# Designing a minibinder for a GvpL/GvpF gas vesicle protein

A phenylalanine stands out along one strand of the target, a Streptomyces gas vesicle protein of the GvpL/GvpF family. An 87-residue minibinder is modelled against this strand. All structures and binding effects here are computed, and none was measured.

Target: MTVYVYAITGAGHPCRLDGLSGVGADPSGVRTVTADALRAVVSDVREEPRPKRRDLTAHQEVQDRLMADGTALPLRFGYTAPDDDAVRAVLEDRGQEYLAILERLDGSAEFHLRVAQAERRPA

Starting binder: MLKVYASLERLYKDENGNLVAEFKIIMPKSFVSNSKPSHEQLIEIFKAATEAVRGESEETYKILLKMLKEPENLTMTLEETPPILDI

Modelled complex:
Amino acid sequence: MTVYVYAITGAGHPCRLDGLSGVGADPSGVRTVTADALRAVVSDVREEPRPKRRDLTAHQEVQDRLMADGTALPLRFGYTAPDDDAVRAVLEDRGQEYLAILERLDGSAEFHLRVAQAERRPA
Amino acid sequence: MLKVYASLERLYKDENGNLVAEFKIIMPKSFVSNSKPSHEQLIEIFKAATEAVRGESEETYKILLKMLKEPENLTMTLEETPPILDI
């Protein structure tokens, strides 16, 4: 069994995965692997999926759900790891980089700035 | 260094003759970590907003730069508005 990775989220993402089958001919559903403040959204697959229409659709459905519910870093189709420990190792190794990107994407808000200049006085 | 997305909403003279610039700004909340940003922080945000709208009008950009030359004469307020969906 290999671990197929769809996206990375922060630990605060709701990660509502119900009803998502995932990639593979005999899909096993979609689950998470957590390391510190990060989660990887993954499926167990028997072999590396090739970019066939069914699997591309399944991949996109998972990412669409995650992006609708919050901020996620989507991966291109086809990233796999040998097991959950390998996924955790990547999250731990690249954690600060991924957290910084997630914070930049999700931590923004709209502000109104008003600047008023009084009439200048002679010095 | 500081980069923001901004649009200039209004540039006008008010009833008291003050020159007023109003911006809509999208930026990380981490740039303003409290509800009372300092005058110096507000100057930095104003500079960033000025650079973000630079391409709109050279004449407007020059006016905003003149305002920045005398920061002690500026009264500034920054308020978080309802969020715009980023998706």

Mutations are always in the binder, and the residues they touch are the target's. The starting binder is the first running best.

## Variant 1

Problem: Ile26, in the binder's second strand, grazes Ser108, Ala109 and Glu110. Suppose Ile26→Leu were introduced. What would happen to binding?

Solution: Probably little change. Leucine settles against Ser108 and Ala109, but the two isomers seem to serve equally. Isoleucine stays.

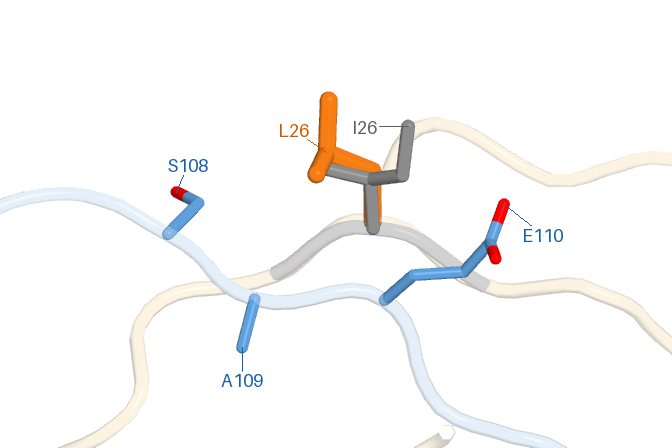
Ile26→Leu near target Ser108, Ala109 and Glu110, with the old side chain gray, the new one orange and target residues blue. In every panel, a dashed line is a polar contact in that particular model; the text goes by what most predictions agree on, which may be fewer bonds.

## Variant 2

Problem: Neighbouring Ile25 pairs its backbone with Phe111 and rests on Leu113. Does Ile25→Tyr give the target a stronger partner?

Solution: No, a weaker one is predicted, so it is dropped. Tyrosine keeps the pairing but trades Leu113 for contact with Phe111's ring. It may be too bulky or polar here.

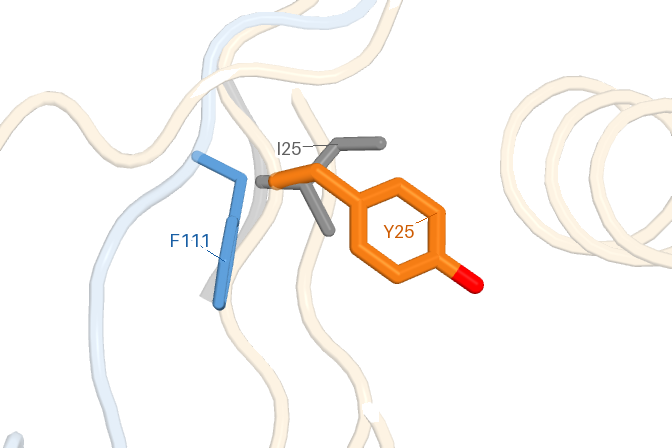
Ile25→Tyr beside target Phe111.

## Variant 3

Problem: Phe46, in the binder's first helix, covers Leu113 and Val115. In which direction does Phe46→Lys push binding?

Solution: Downward, in the prediction. Lysine finds no lasting contact, probably because its charge suits this hydrophobic surface poorly. Phenylalanine stays.

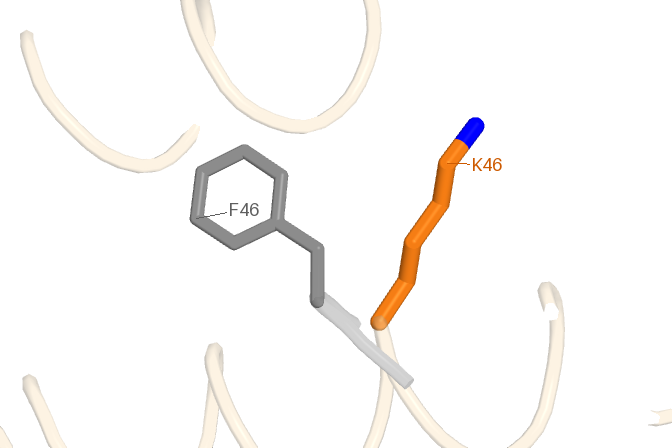
Phe46→Lys, with no target residue near enough to draw.

## Variant 4

Problem: Met27 pairs with Ala109 and touches Phe111. Loop residue Asn73 and third-strand Glu79 form backbone hydrogen bonds with Ala118 and His112, respectively. Explain what Met27→Val, Asn73→Asp and Glu79→Thr do to binding.

Solution: They are predicted to enhance it, giving a new running best. Val27 and Thr79 preserve the old contacts, Asp73 loses its hydrogen bond, and binder Ile25 gains contact with Phe111. Valine and threonine favor strands, which may help, but no single mutation can be credited.

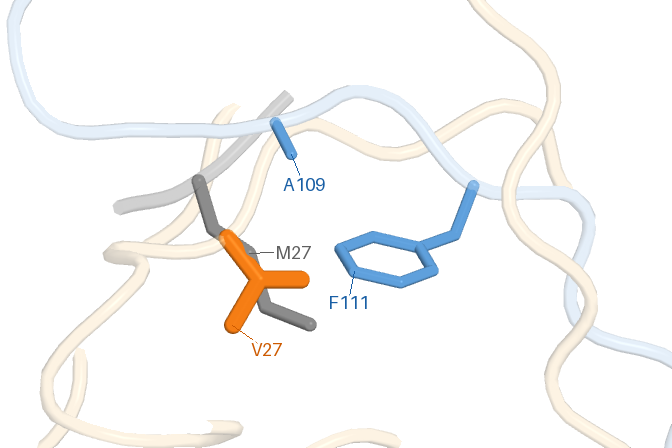
Met27→Val beside target Ala109 and Phe111.

## Variant 5

Problem: Pro82, just past the third strand, brushes target Met67 and Glu110. Would Pro82→Thr be worth keeping?

Solution: Yes, modelled binding improves, and this becomes the running best. Threonine lies against target Met67, and binder Thr81 gains a hydrogen bond to Glu110 while losing one to His112. Removing proline's ring may let the loop settle.

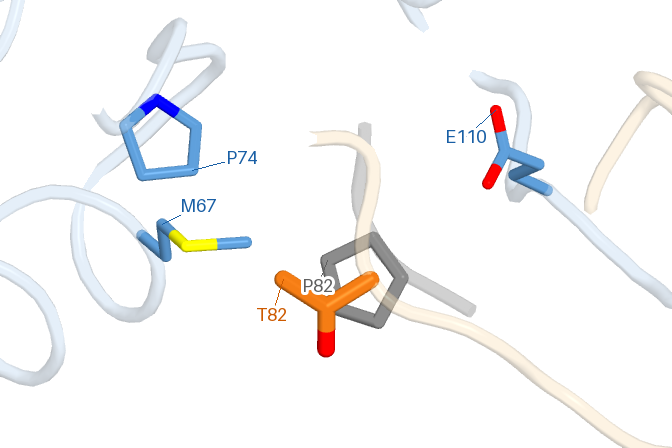
Pro82→Thr near target Met67, Pro74 and Glu110.

## Variant 6

Problem: Asn18 skims Gln117 through Glu119, Ile25 contacts Phe111 and Leu113, and Ile26 now meets Arg104, Leu105 and Glu110. Could Asn18→Asp, Ile25→Val and Ile26→Leu weaken the interaction?

Solution: Unlikely; it is predicted to stay similar, and the running best stands. Asp18 adds contacts, including a hydrogen bond to Glu119's backbone, Val25 loses Leu113, and Leu26 keeps the same partners. These shifts may be minor or may cancel.

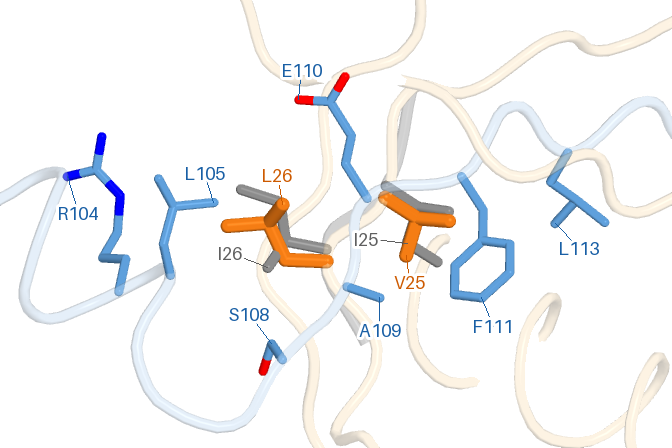
Ile26→Leu and Ile25→Val with target Arg104, Leu105, Ser108 through Phe111, and Leu113.

## Variant 7

Problem: First-strand Tyr5 leans on Arg104, Ala21 pairs with Val115, and Glu22 touches His112 and Arg114. Suppose Tyr5→Val, Ala21→Gln and Glu22→Leu were introduced. What would happen?

Solution: Binding would probably weaken greatly, so all are discarded. Val5 loses Arg104, while the others keep their contacts. That loss could matter, as could removing an acid beside Arg114 or crowding position 21.

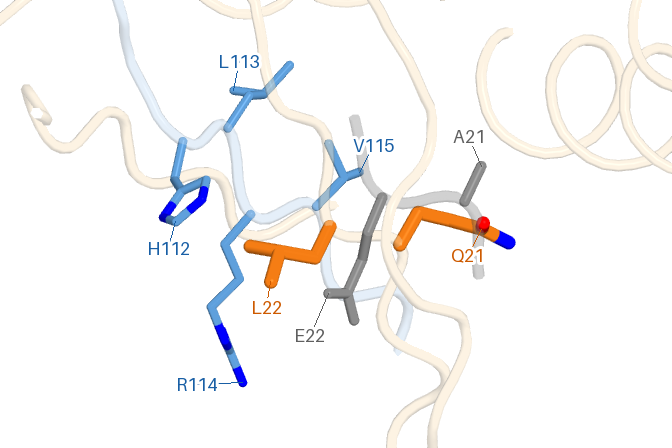
Glu22→Leu and Ala21→Gln along target His112 through Val115.

## Variant 8

Problem: Val27 pairs with Ala109 and touches Phe111. Does Val27→Ile make a stronger partner?

Solution: No, an equivalent one is predicted. Both contacts persist, so the extra carbon seems to add nothing. Valine stays.

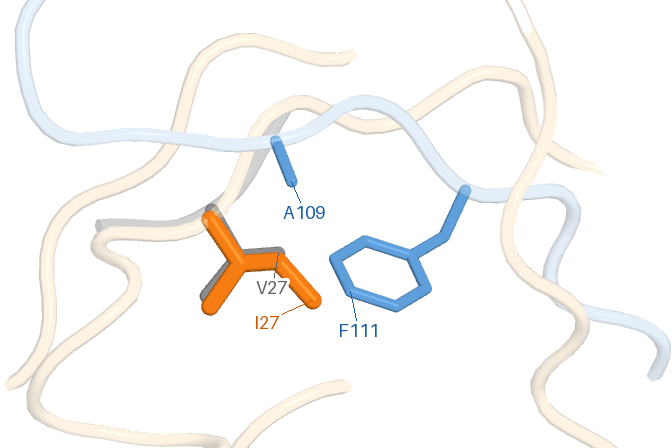
Val27→Ile beside target Ala109 and Phe111.

## Variant 9

Problem: Tyr5 touches Arg104, loop residue Glu70 forms a salt bridge with Arg120, and Thr79 pairs with His112. Which way do Tyr5→Asp, Glu70→His and Thr79→Ile push binding?

Solution: Steeply downward, in the model, and none is kept. Ile79 still pairs, but Asp5 hardly reaches Arg104 and His70 gives up the salt bridge. Either loss could contribute.

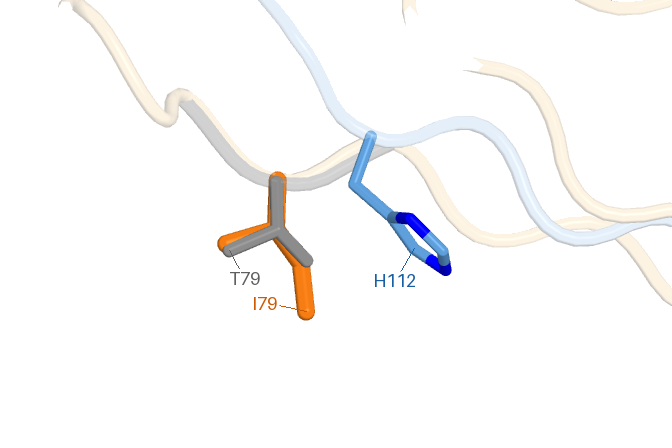
Thr79→Ile beside target His112.

## Variant 10

Problem: Ile84, in the binder's tail, rests on Arg76. Explain what Ile84→Phe does to binding.

Solution: It greatly enhances predicted binding and becomes the running best. The ring spans Pro74, Leu75 and Arg76, and binder residues 82 and 83 also reach Pro74. A broad aromatic face probably seats the tail against this target loop, outweighing binder Asp86's lost salt bridge with Arg76.

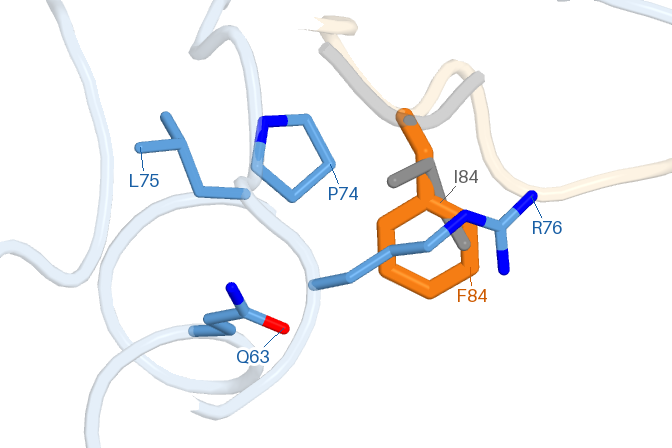
Ile84→Phe with target Gln63, Pro74, Leu75 and Arg76.

## Variant 11

Problem: Asn18 skims Gln117 through Glu119, Leu78 covers Phe111 and Leu113, and Thr79 pairs with His112. Would Asn18→Val, Leu78→Trp and Thr79→Tyr be worth keeping?

Solution: Not especially; computed binding barely changes, and they are set aside. Trp78 keeps leucine's partners, Val18 meets Ala116 and Tyr79 leans on His112. Binder Val20 and Ile25 lose contact with Ala116 and Phe111, respectively, perhaps offsetting the gains.

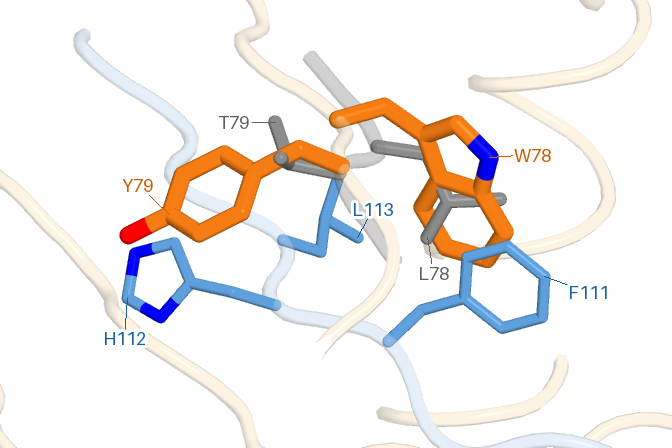
Leu78→Trp and Thr79→Tyr over target Phe111, His112 and Leu113.

## Variant 12

Problem: Leu19 and Thr77 pair with Gln117 and Arg114, respectively, while Pro83 nestles among target Met67, Pro74, Leu105 and Glu110. Could Leu19→Phe, Thr77→Tyr and Pro83→Lys weaken the interaction?

Solution: Yes, a large drop is predicted, so they are discarded. Both pairings survive and Phe19 adds contact with Gln117, but Lys83 only grazes Pro74 and Glu110. Losing proline's fit in this largely nonpolar hollow is a plausible, though unisolated, cause.

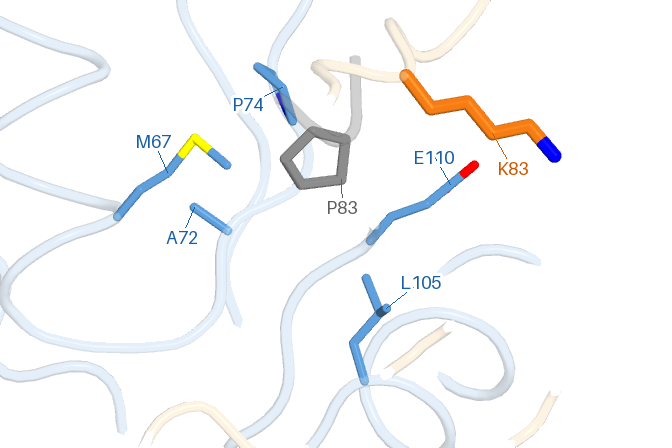
Pro83→Lys with target Met67, Ala72, Pro74, Leu105 and Glu110.

## Variant 13

Problem: Leu19 pairs with Gln117, and Ile26 meets Arg104, Leu105 and Glu110. Tail residue Leu85 lies among Leu73, Leu75 and Tyr98, its backbone bonded to Pro74. Suppose Leu19→Ala, Ile26→Leu and Leu85→Glu were introduced. What would happen?

Solution: Binding would probably fall sharply, and none is kept. Ala19 and Leu26 retain their partners. Glu85 touches Ile101 but loses Leu75 and Tyr98, and it sits near target Glu97. Repulsion in a hydrophobic pocket is a likely cause, though position 19 may contribute.

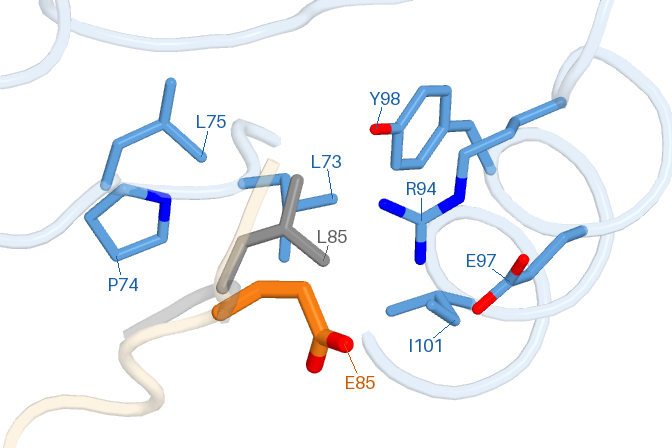
Leu85→Glu with target Leu73, Pro74, Leu75, Arg94, Glu97, Tyr98 and Ile101.

## Variant 14

Problem: Tyr5 touches Arg104, Val20 touches Arg114 and Ala116, and Glu80 touches Phe111. Do Tyr5→Phe, Val20→Ile and Glu80→Ile make a stronger partner?

Solution: No, a much weaker one is predicted, so they are dropped. Both isoleucines keep the old contacts, but Phe5 loses Arg104, as does binder Ile26. Every Tyr5 replacement so far accompanies a large drop, hinting that both ring and hydroxyl matter, though none is tested alone.

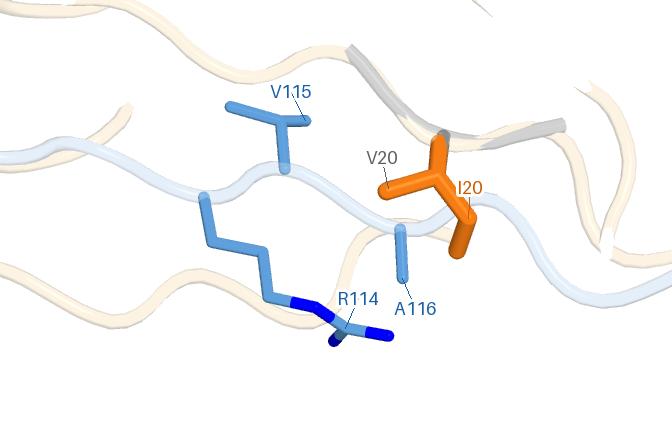
Val20→Ile beside target Arg114, Val115 and Ala116.

## Variant 15

Problem: Thr79 pairs with His112. In which direction does Thr79→Leu push binding?

Solution: Nowhere; the prediction stays put. Leucine keeps the pairing and adds nothing, suggesting this position works mainly through its backbone. Threonine stays.

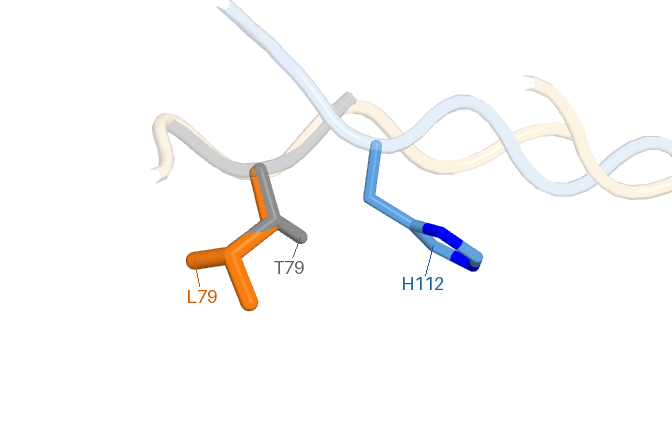
Thr79→Leu beside target His112.

## Variant 16

Problem: Ile25 pairs with Phe111 and lies against it. Explain what Ile25→Val alone does to binding.

Solution: It leaves predicted binding essentially unchanged. Valine keeps both interactions and seems large enough, although binder Asp73 loses a regained backbone bond with Ala118. Isoleucine stays.

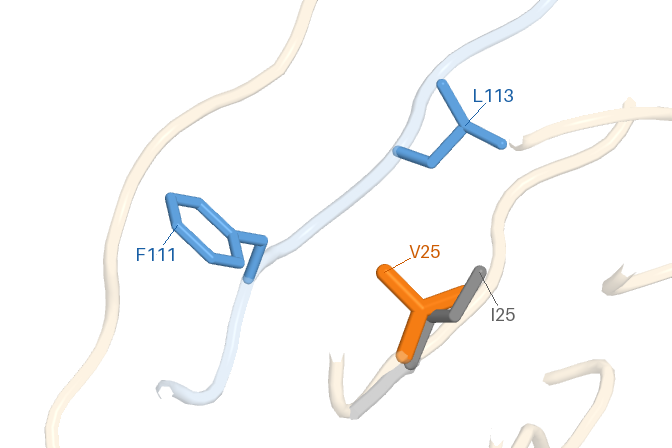
Ile25→Val beside target Phe111 and Leu113.

## What the predictions favor

The overall best is variant 10, carrying Met27→Val, Asn73→Asp, Glu79→Thr, Pro82→Thr and Ile84→Phe. Its interface is modelled with confidence, and its predicted binding far exceeds that of the starting binder.

Final binder: MLKVYASLERLYKDENGNLVAEFKIIVPKSFVSNSKPSHEQLIEIFKAATEAVRGESEETYKILLKMLKEPEDLTMTLTETTPFLDI

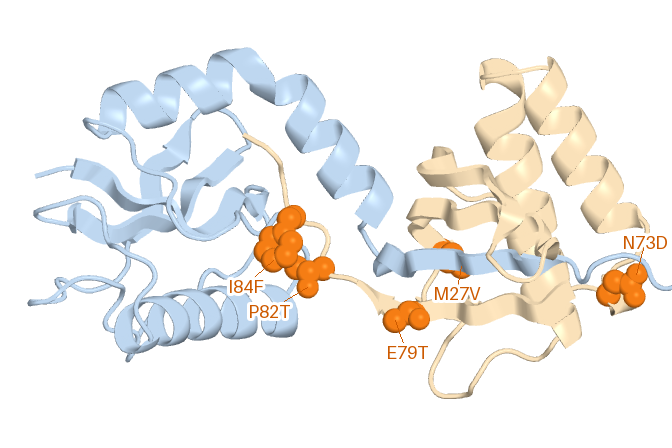
The final complex, with the target pale blue, the binder pale orange and changed side chains as orange spheres.

The predictions favor clasping the target's Ala109 to Gln117 stretch between two binder strands through backbone hydrogen bonds. Target Phe111, Leu113 and Val115 take nonpolar cover from binder Phe23, Phe46, Leu78 and compact branched residues at 25 and 27. Binder positions 26 and 79 tolerate some substitution.

The tail supplies a second grip, with Thr82 and Phe84 on the target's Pro74 to Arg76 loop. Less certainly, the models favor keeping binder Pro83 and Leu85 in their nonpolar pockets and Tyr5 against target Arg104. They disfavor tyrosine at 25, lysine at 46 and, judging from combined mutations, charged residues at 83 or 85.